Design review of a minibinder against Phytophthora infestans nitrate reductase

The target is the FAD-binding FR-type domain of nitrate reductase [NADPH] from Phytophthora infestans.

Target sequence: RTKVPIVLISREVVSHDARIFKFALPAKDLRLGLPIGNHVFLYAKINGKTAVRAYTPISSENDEDRGFVSFLIKVYFAGDNPVHPEGGLFSQYLDGLHLGQQIQIKGPLGHFTYY

Starting binder sequence: INEIPLKLTRAMYEKIGKGMKVDLELKLADLKKGLGKEAYERAKRQETRNFENFLAEFGREHLPQ

The two are predicted to dock like this:
């Protein structure tokens, strides 16, 4: 039920519009208590305003001792889709993060578990 | 870490929901490029329901009720 800070520690370029973002949890013994396929909410302040989006981690509770969470995310760039010429606010924000920057994460029912 | 409020006004909730809707519409436009009509309509229904569920869950967590 608590938002948790997470720090970007790596970004892997998978294709021109896909990335794997790896975030460290605030403690190495902390994990998401989610079954594979469940979503989390990611929170960021973008241009001074709160933005929130649901993403499904590619890491699971079966990797629970690693102290991180990873996401495979498509970036929706400006100009690629005429329906919204500005592109995806959150996916572009993530693609612009520097290593060491923070966002916040919350599971759908606050499923964070200590070992 | 307290940069984002734990509770939101109705107006803030609705603005965040509009942003989620933009992301839905971008995803649907992308899917439409790659799918036939029937497959696209099935995907559209599924993604729309997912969006509605995410928005409702987010409201339960952040709106007074």
């Amino acid at each position: 039920r608590t938002k948790v800070p997470i720090v970007l520690i790596s970004r892997e370029v998978v294709s021109h519009d896909a990335r794997i973002f790896k975030f460290a949890l605030p403690a190495k013994d902390l994990r998401l208590g989610l079954p594979i396929g469940n979503h989390v909410f990611l929170y960021a302040k973008i241009n001074g305003k709160t933005a929130v989006r649901a993403y499904t981690p590619i890491s699971s509770e079966n990797d629970e001792d690693r102290g991180f969470v990873s996401f495979l995310i498509k970036v929706y760039f400006a100009g690629d889709n005429p329906v919204h010429p500005e592109g995806g606010l959150f996916s572009q924000y993530l693609d612009g993060l520097h290593l060491g920057q923070q966002i916040q994460i919350k599971g759908p029912l606050g499923h964070f578990t200590y070992y | 870490i307290n940069e984002i409020p734990l509770k939101l006004t109705r107006a803030m909730y609705e603005k965040i929901g509009k942003g989620m809707k933009v992301d839905l519409e971008l995803k649907l436009a992308d899917l439409k490029k790659g799918l036939g009509k029937e497959a696209y309509e099935r995907a559209k229904r599924q993604e729309t329901r997912n969006f509605e569920n995410f928005l409702a869950e987010f409201g339960r967590e952040h709106l007074p009720q």

All structures and effects on binding described here are computed predictions, not measurements.

Against the starting design, the I1Q variant wins on predicted affinity. Ile1, in the binder's N-terminal loop, only grazes target Gln102 and Gln104, and Gln1 makes no lasting contact with the target. A polar side chain may suit this loose end better, but the contacts do not explain the gain. I1Q is carried forward as the baseline.

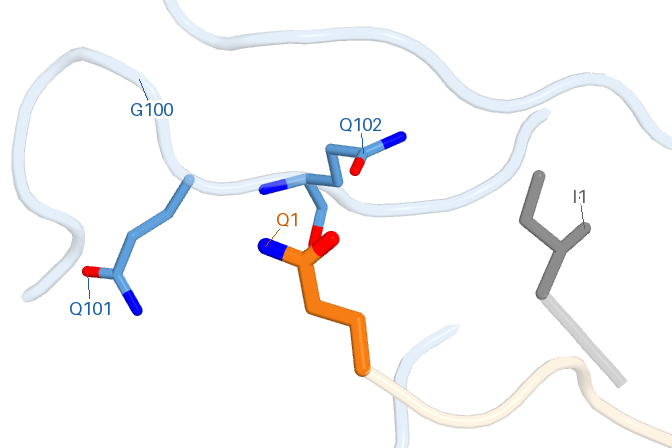
I1Q near target Gly100, Gln101 and Gln102, with the previous binder overlaid on the new pose, the old side chain in gray, the new one in orange and target residues in blue. In every panel, a dashed line is a polar contact in that particular model; only those that persist from model to model count as bonds in the text.

The modelled outcome of K27E for engagement of the target is essentially no change. Lysine and glutamate at this helix 1 position both just brush target Tyr76, which probably explains why reversing the charge matters so little. The baseline keeps Lys27.

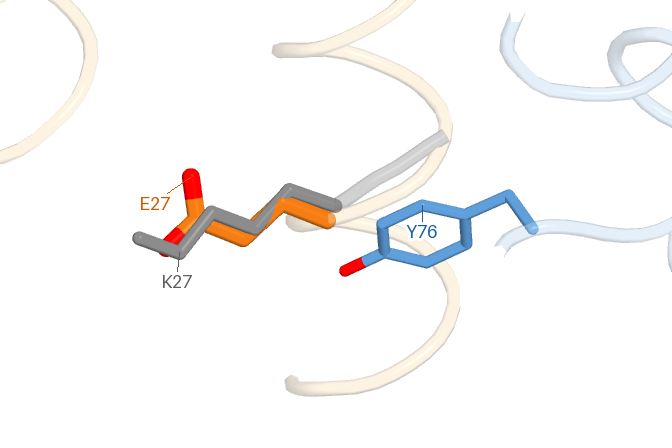
K27E beside target Tyr76.

Tighter binding to the target is computed for F58L. In helix 2 of the binder, Phe58 lies against target Phe41, Tyr43 and Val52, all in strands. Leu58 keeps Phe41 and Val52 but gives up Tyr43, and binder Met20 loses its packing against Val52. Since the gain comes with less contact, the smaller hydrophobic side chain may simply fit this patch more comfortably. F58L joins the baseline.

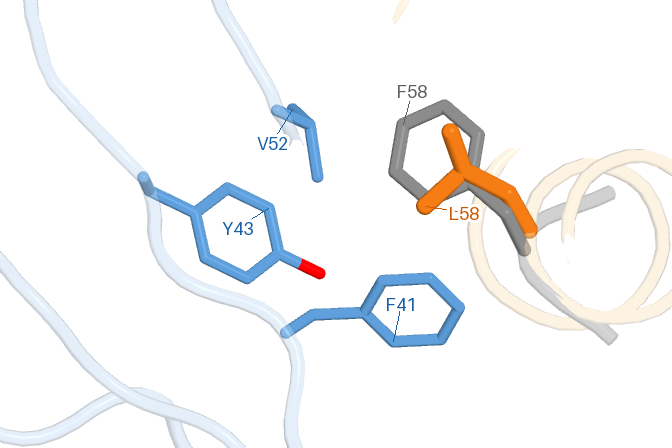
F58L with target Phe41, Tyr43 and Val52.

The L26Y variant loses heavily to the baseline on predicted affinity. Leu26, in binder helix 1, nestles among the target loop residues Tyr76, Asn81, His84 and Gly87. With tyrosine there, the binder cannot be placed reliably on the target, so there are no new contacts to read. The long, rigid ring is plausibly too large for the site, and Leu26 stays.

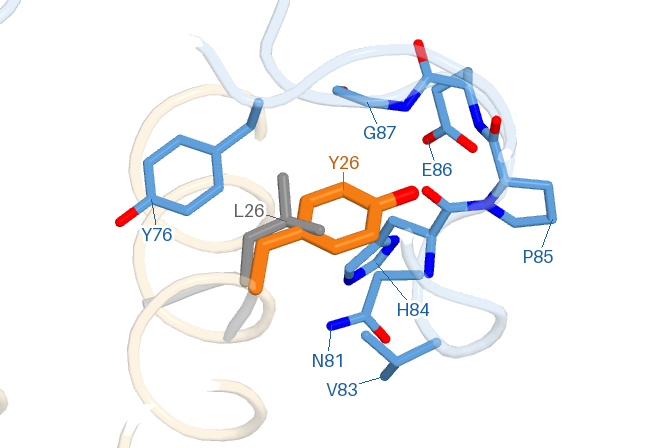
L26Y overlaid on the earlier pose, with target Tyr76, Asn81, Val83, His84, Pro85, Glu86 and Gly87.

For E25R, the predicted outcome is a large loss of target engagement. Glu25 in binder helix 1 hydrogen-bonds to target His84, whereas Arg25 rests against target Val83. Binder Leu26 and Ala29 also pick up Val83, while the salt bridge from binder Glu61 to target Arg1 disappears. These changes suggest that the binder shifts, trading polar interactions for less useful packing. The mutation is dropped.

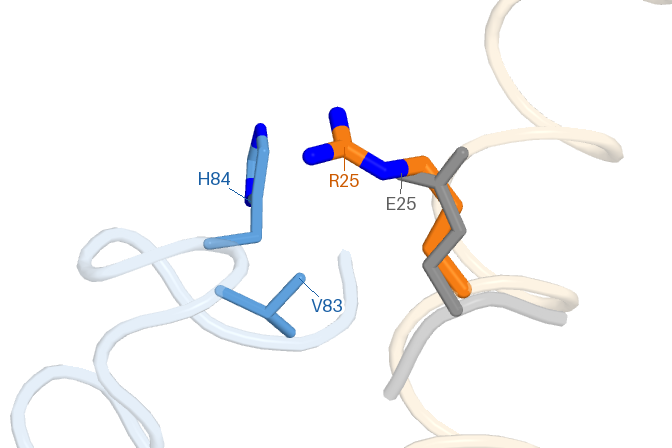
E25R with target Val83 and His84.

Much weaker binding is computed for L26M. Methionine keeps all of the leucine's target partners and also reaches Gly88, and binder Glu25 gains packing against target His84. However, binder Glu61 again loses its salt bridge to target Arg1. The longer, more flexible chain may seat the binder differently, and the added contacts evidently do not compensate. The baseline retains Leu26.

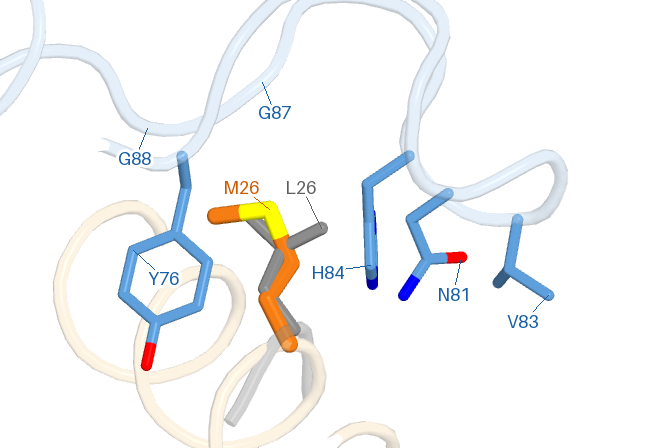
L26M among target Tyr76, Asn81, Val83, His84, Gly87 and Gly88.

Against the baseline, the E3H variant ties on predicted affinity. Glu3, in the binder's N-terminal loop, has no persistent partner, while His3 makes a backbone hydrogen bond with target Lys45. Such a bond near a chain end may be worth little, and the mutation is not kept.

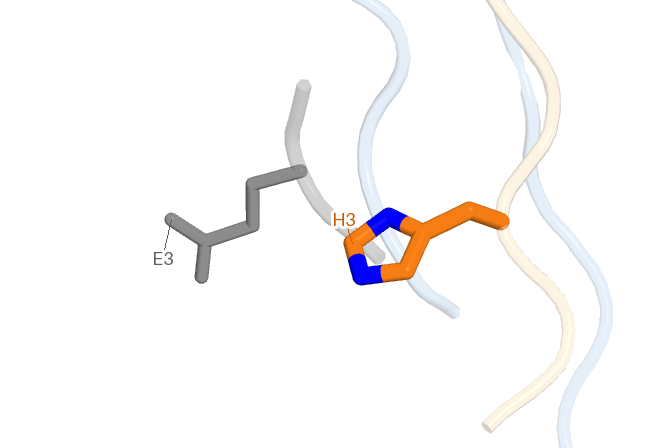
E3H, with the previous binder overlaid on the new pose and no target residue near enough to draw.

The expected outcome of H62D for target engagement is an improvement. His62, in binder helix 2, hydrogen-bonds to target Tyr43 and lies against it. Asp62 preserves both interactions and adds salt bridges to target Lys3 and Lys106, while binder Leu6 gains a backbone hydrogen bond with that same Lys3. The likely benefit is a negative charge placed within reach of both lysines at no cost to the tyrosine contact. The baseline becomes I1Q/F58L/H62D.

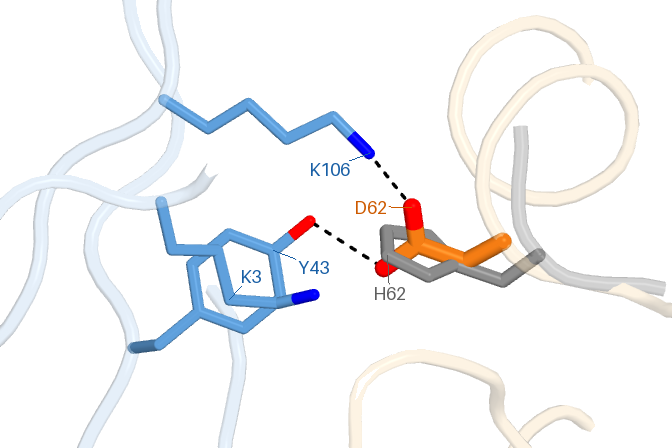
H62D with target Lys3, Tyr43 and Lys106.

Computed binding is essentially unaltered by E3Q. In the current baseline, binder Glu3 skims target Lys45, and Gln3 forms a backbone hydrogen bond with it. As with histidine, that bond brings no evident advantage, so Glu3 remains.

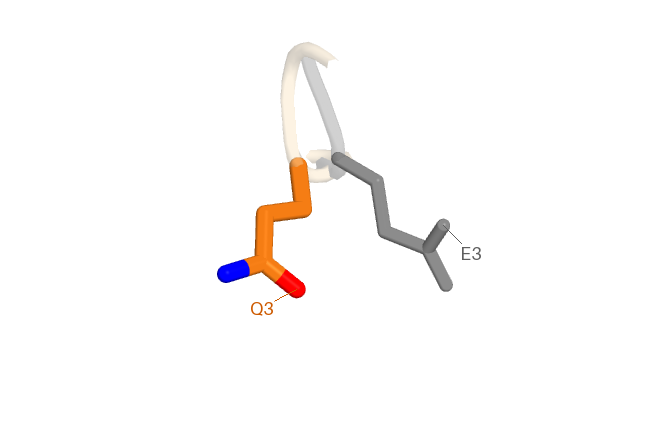
E3Q, with no target residue close enough to be shown.

The M20L variant loses to the baseline on modelled affinity. Met20, in binder helix 1, has only glancing contact with target Val52 and Arg53. Leu20 sits more firmly against Arg53, but neighbouring binder Gly19 loses its backbone hydrogen bond to that arginine. The branched side chain may disturb the close approach this bond needs. Met20 is retained.

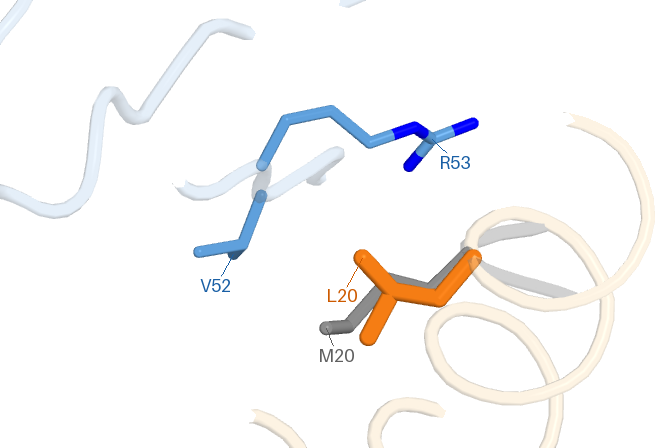
M20L beside target Val52 and Arg53.

For engagement of the target, E25D is predicted to make no real difference. Binder Asp25 keeps the hydrogen bond to target His84 and adds packing against it, while binder Asp23 loses its packing against target Arg53. Taken with E25R, this suggests that an acidic partner for His84 matters more than its exact length. The baseline keeps Glu25.

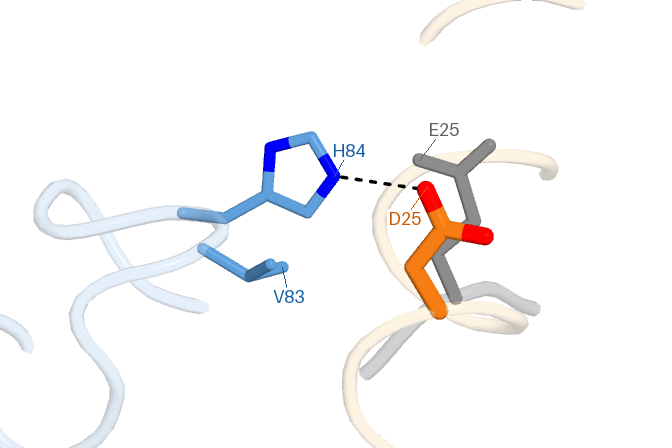
E25D with target Val83 and His84.

About the same binding is computed for V22K as for the baseline. Val22, in binder helix 1, leans on target His84. Lys22 does likewise and adds a salt bridge to target Glu86, which may only repay the cost of ordering and partly desolvating the lysine. The mutation is not carried forward.

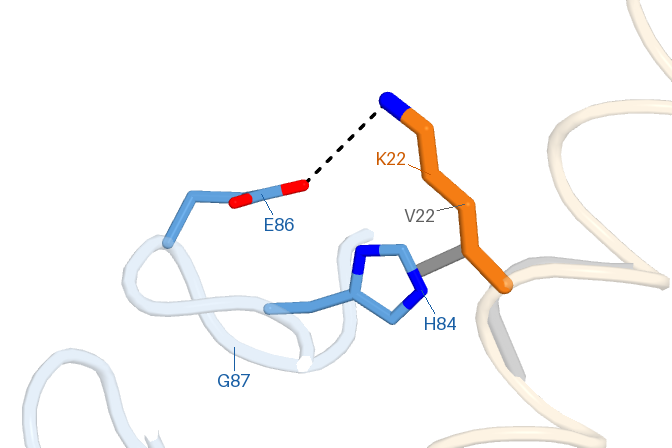
V22K with target His84, Glu86 and Gly87.

Against the baseline, the E57W variant loses by a wide margin on predicted affinity. Glu57, in binder helix 2, hydrogen-bonds to target His39 and lies along target Phe41. Trp57 contacts Phe41 and Pro108 on the target but lacks the hydrogen bond. The missing bond, the bulk of the indole or both could be responsible, and Glu57 stays.

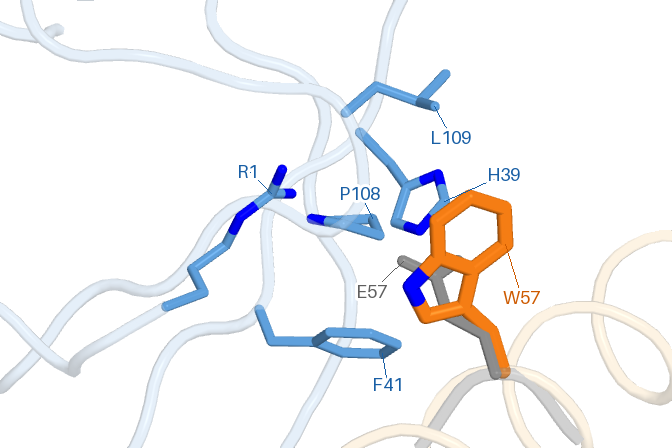
E57W with target Arg1, His39, Phe41, Pro108 and Leu109.

The modelled outcome of D23L is a severe loss of engagement. Asp23, in binder helix 1, sits against target Arg53 and forms a salt bridge with it. The leucine variant yields no dependable bound structure and is set aside. Leucine cannot pair with the arginine's charge, which is a likely cause.

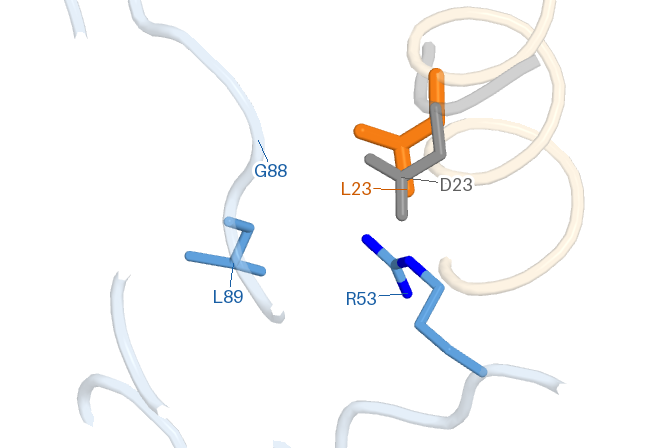
D23L overlaid on the earlier pose, with target Arg53, Gly88 and Leu89.

Computed binding is practically unchanged with E57Q. Binder Gln57 keeps both the hydrogen bond to target His39 and the contact with target Phe41. Alongside E57W, this implies that the position depends on size and hydrogen bonding more than on charge. The baseline is unchanged.

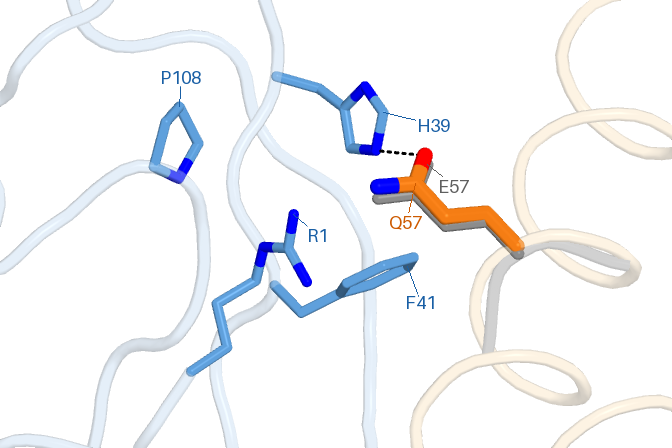
E57Q with target Arg1, His39, Phe41 and Pro108.

The V22E variant ties with the baseline on expected affinity. Binder Glu22 still rests on target His84 but brings its negative charge close to target Glu86, and binder Lys15 gains contact with target Lys49. Neither charge at position 22 shifts the result, so interaction with Glu86 appears to count for little. Val22 is kept.

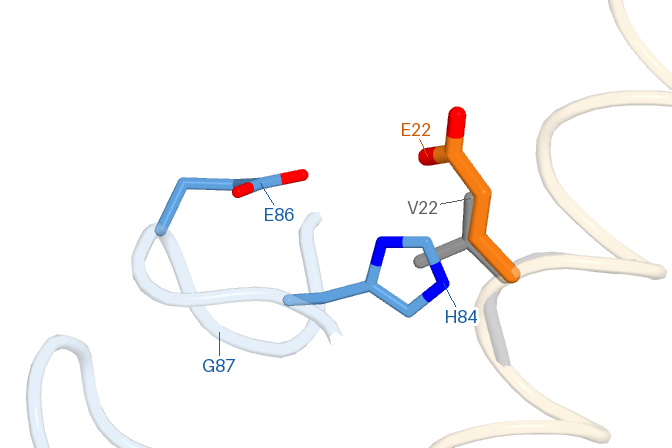
V22E with target His84, Glu86 and Gly87.

For D23Y, the predicted outcome is a large loss of target engagement. Tyrosine removes the binder carboxylate that pairs with target Arg53, and no trustworthy complex emerges. An aromatic ring with a neutral hydroxyl seems to be no substitute for the charge, and the mutation is dropped.

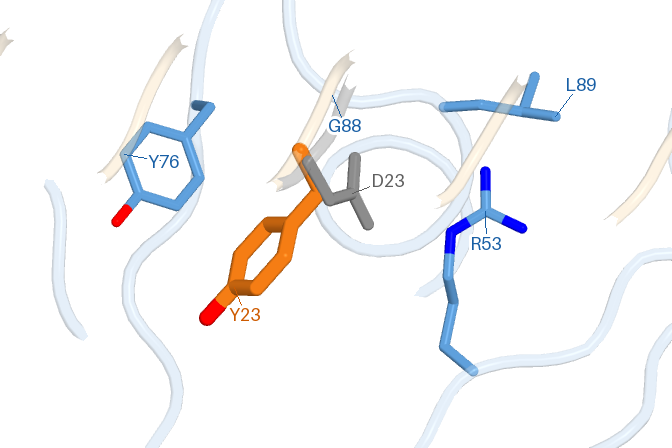
D23Y overlaid on the earlier pose, with target Arg53, Tyr76, Gly88 and Leu89.

Far weaker binding is computed for D23W. Once more the binder's placement is too uncertain to assign contacts. Leucine, tyrosine and tryptophan are all uncharged and larger than aspartate, so loss of the salt bridge to target Arg53 is a reasonable shared explanation, though crowding cannot be excluded. Asp23 stays.

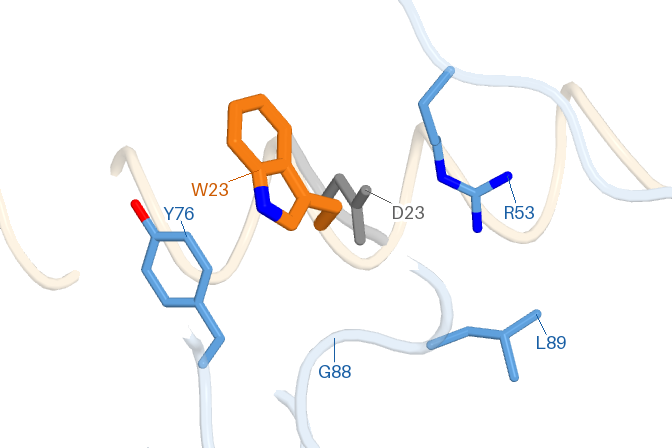
D23W overlaid on the earlier pose, with target Arg53, Tyr76, Gly88 and Leu89.

The best design in the series is I1Q/F58L/H62D, which has a confidently modelled interface and is predicted to bind far better than the start.

Final binder sequence: QNEIPLKLTRAMYEKIGKGMKVDLELKLADLKKGLGKEAYERAKRQETRNFENFLAELGREDLPQ

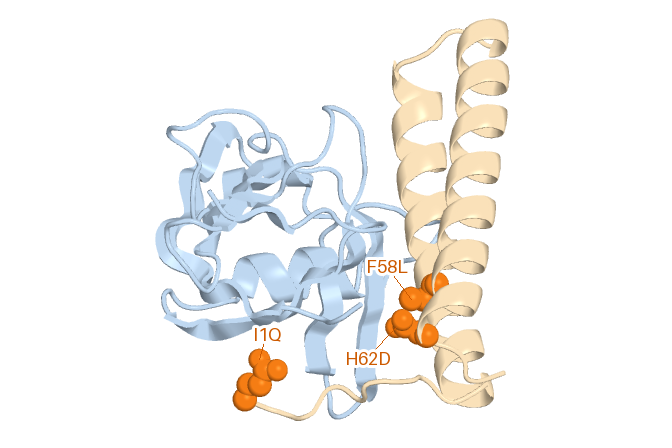
The whole final complex, with the target in pale blue, the binder in pale orange and the side chains changed by I1Q/F58L/H62D as orange spheres.

The predictions favor a binder that meets this target with closely sized side chains on both helices. On helix 1, they favor aspartate at 23 to pair with target Arg53, leucine at 26 among target Tyr76, Asn81, His84 and Gly87, and either acidic residue at 25 to hydrogen-bond with His84. Methionine is preferred to leucine at 20, possibly because it preserves the backbone bond from binder Gly19 to target Arg53. On helix 2, they favor glutamate or glutamine at 57 for target His39, leucine over phenylalanine at 58 against target Phe41 and Val52, and aspartate at 62 for target Lys3, Lys106 and Tyr43.

Glutamine is favored over isoleucine at binder position 1 for no clear structural reason, while positions 3, 22 and 27 tolerate the substitutions tried without benefit. The changes to avoid, by these predictions, are larger uncharged residues at 23, arginine at 25, tyrosine or methionine at 26, and tryptophan at 57. Extra packing is a poor trade in these models when it costs the hydrogen bonds to target His39, Arg53 or His84, or the salt bridge from binder Glu61 to target Arg1.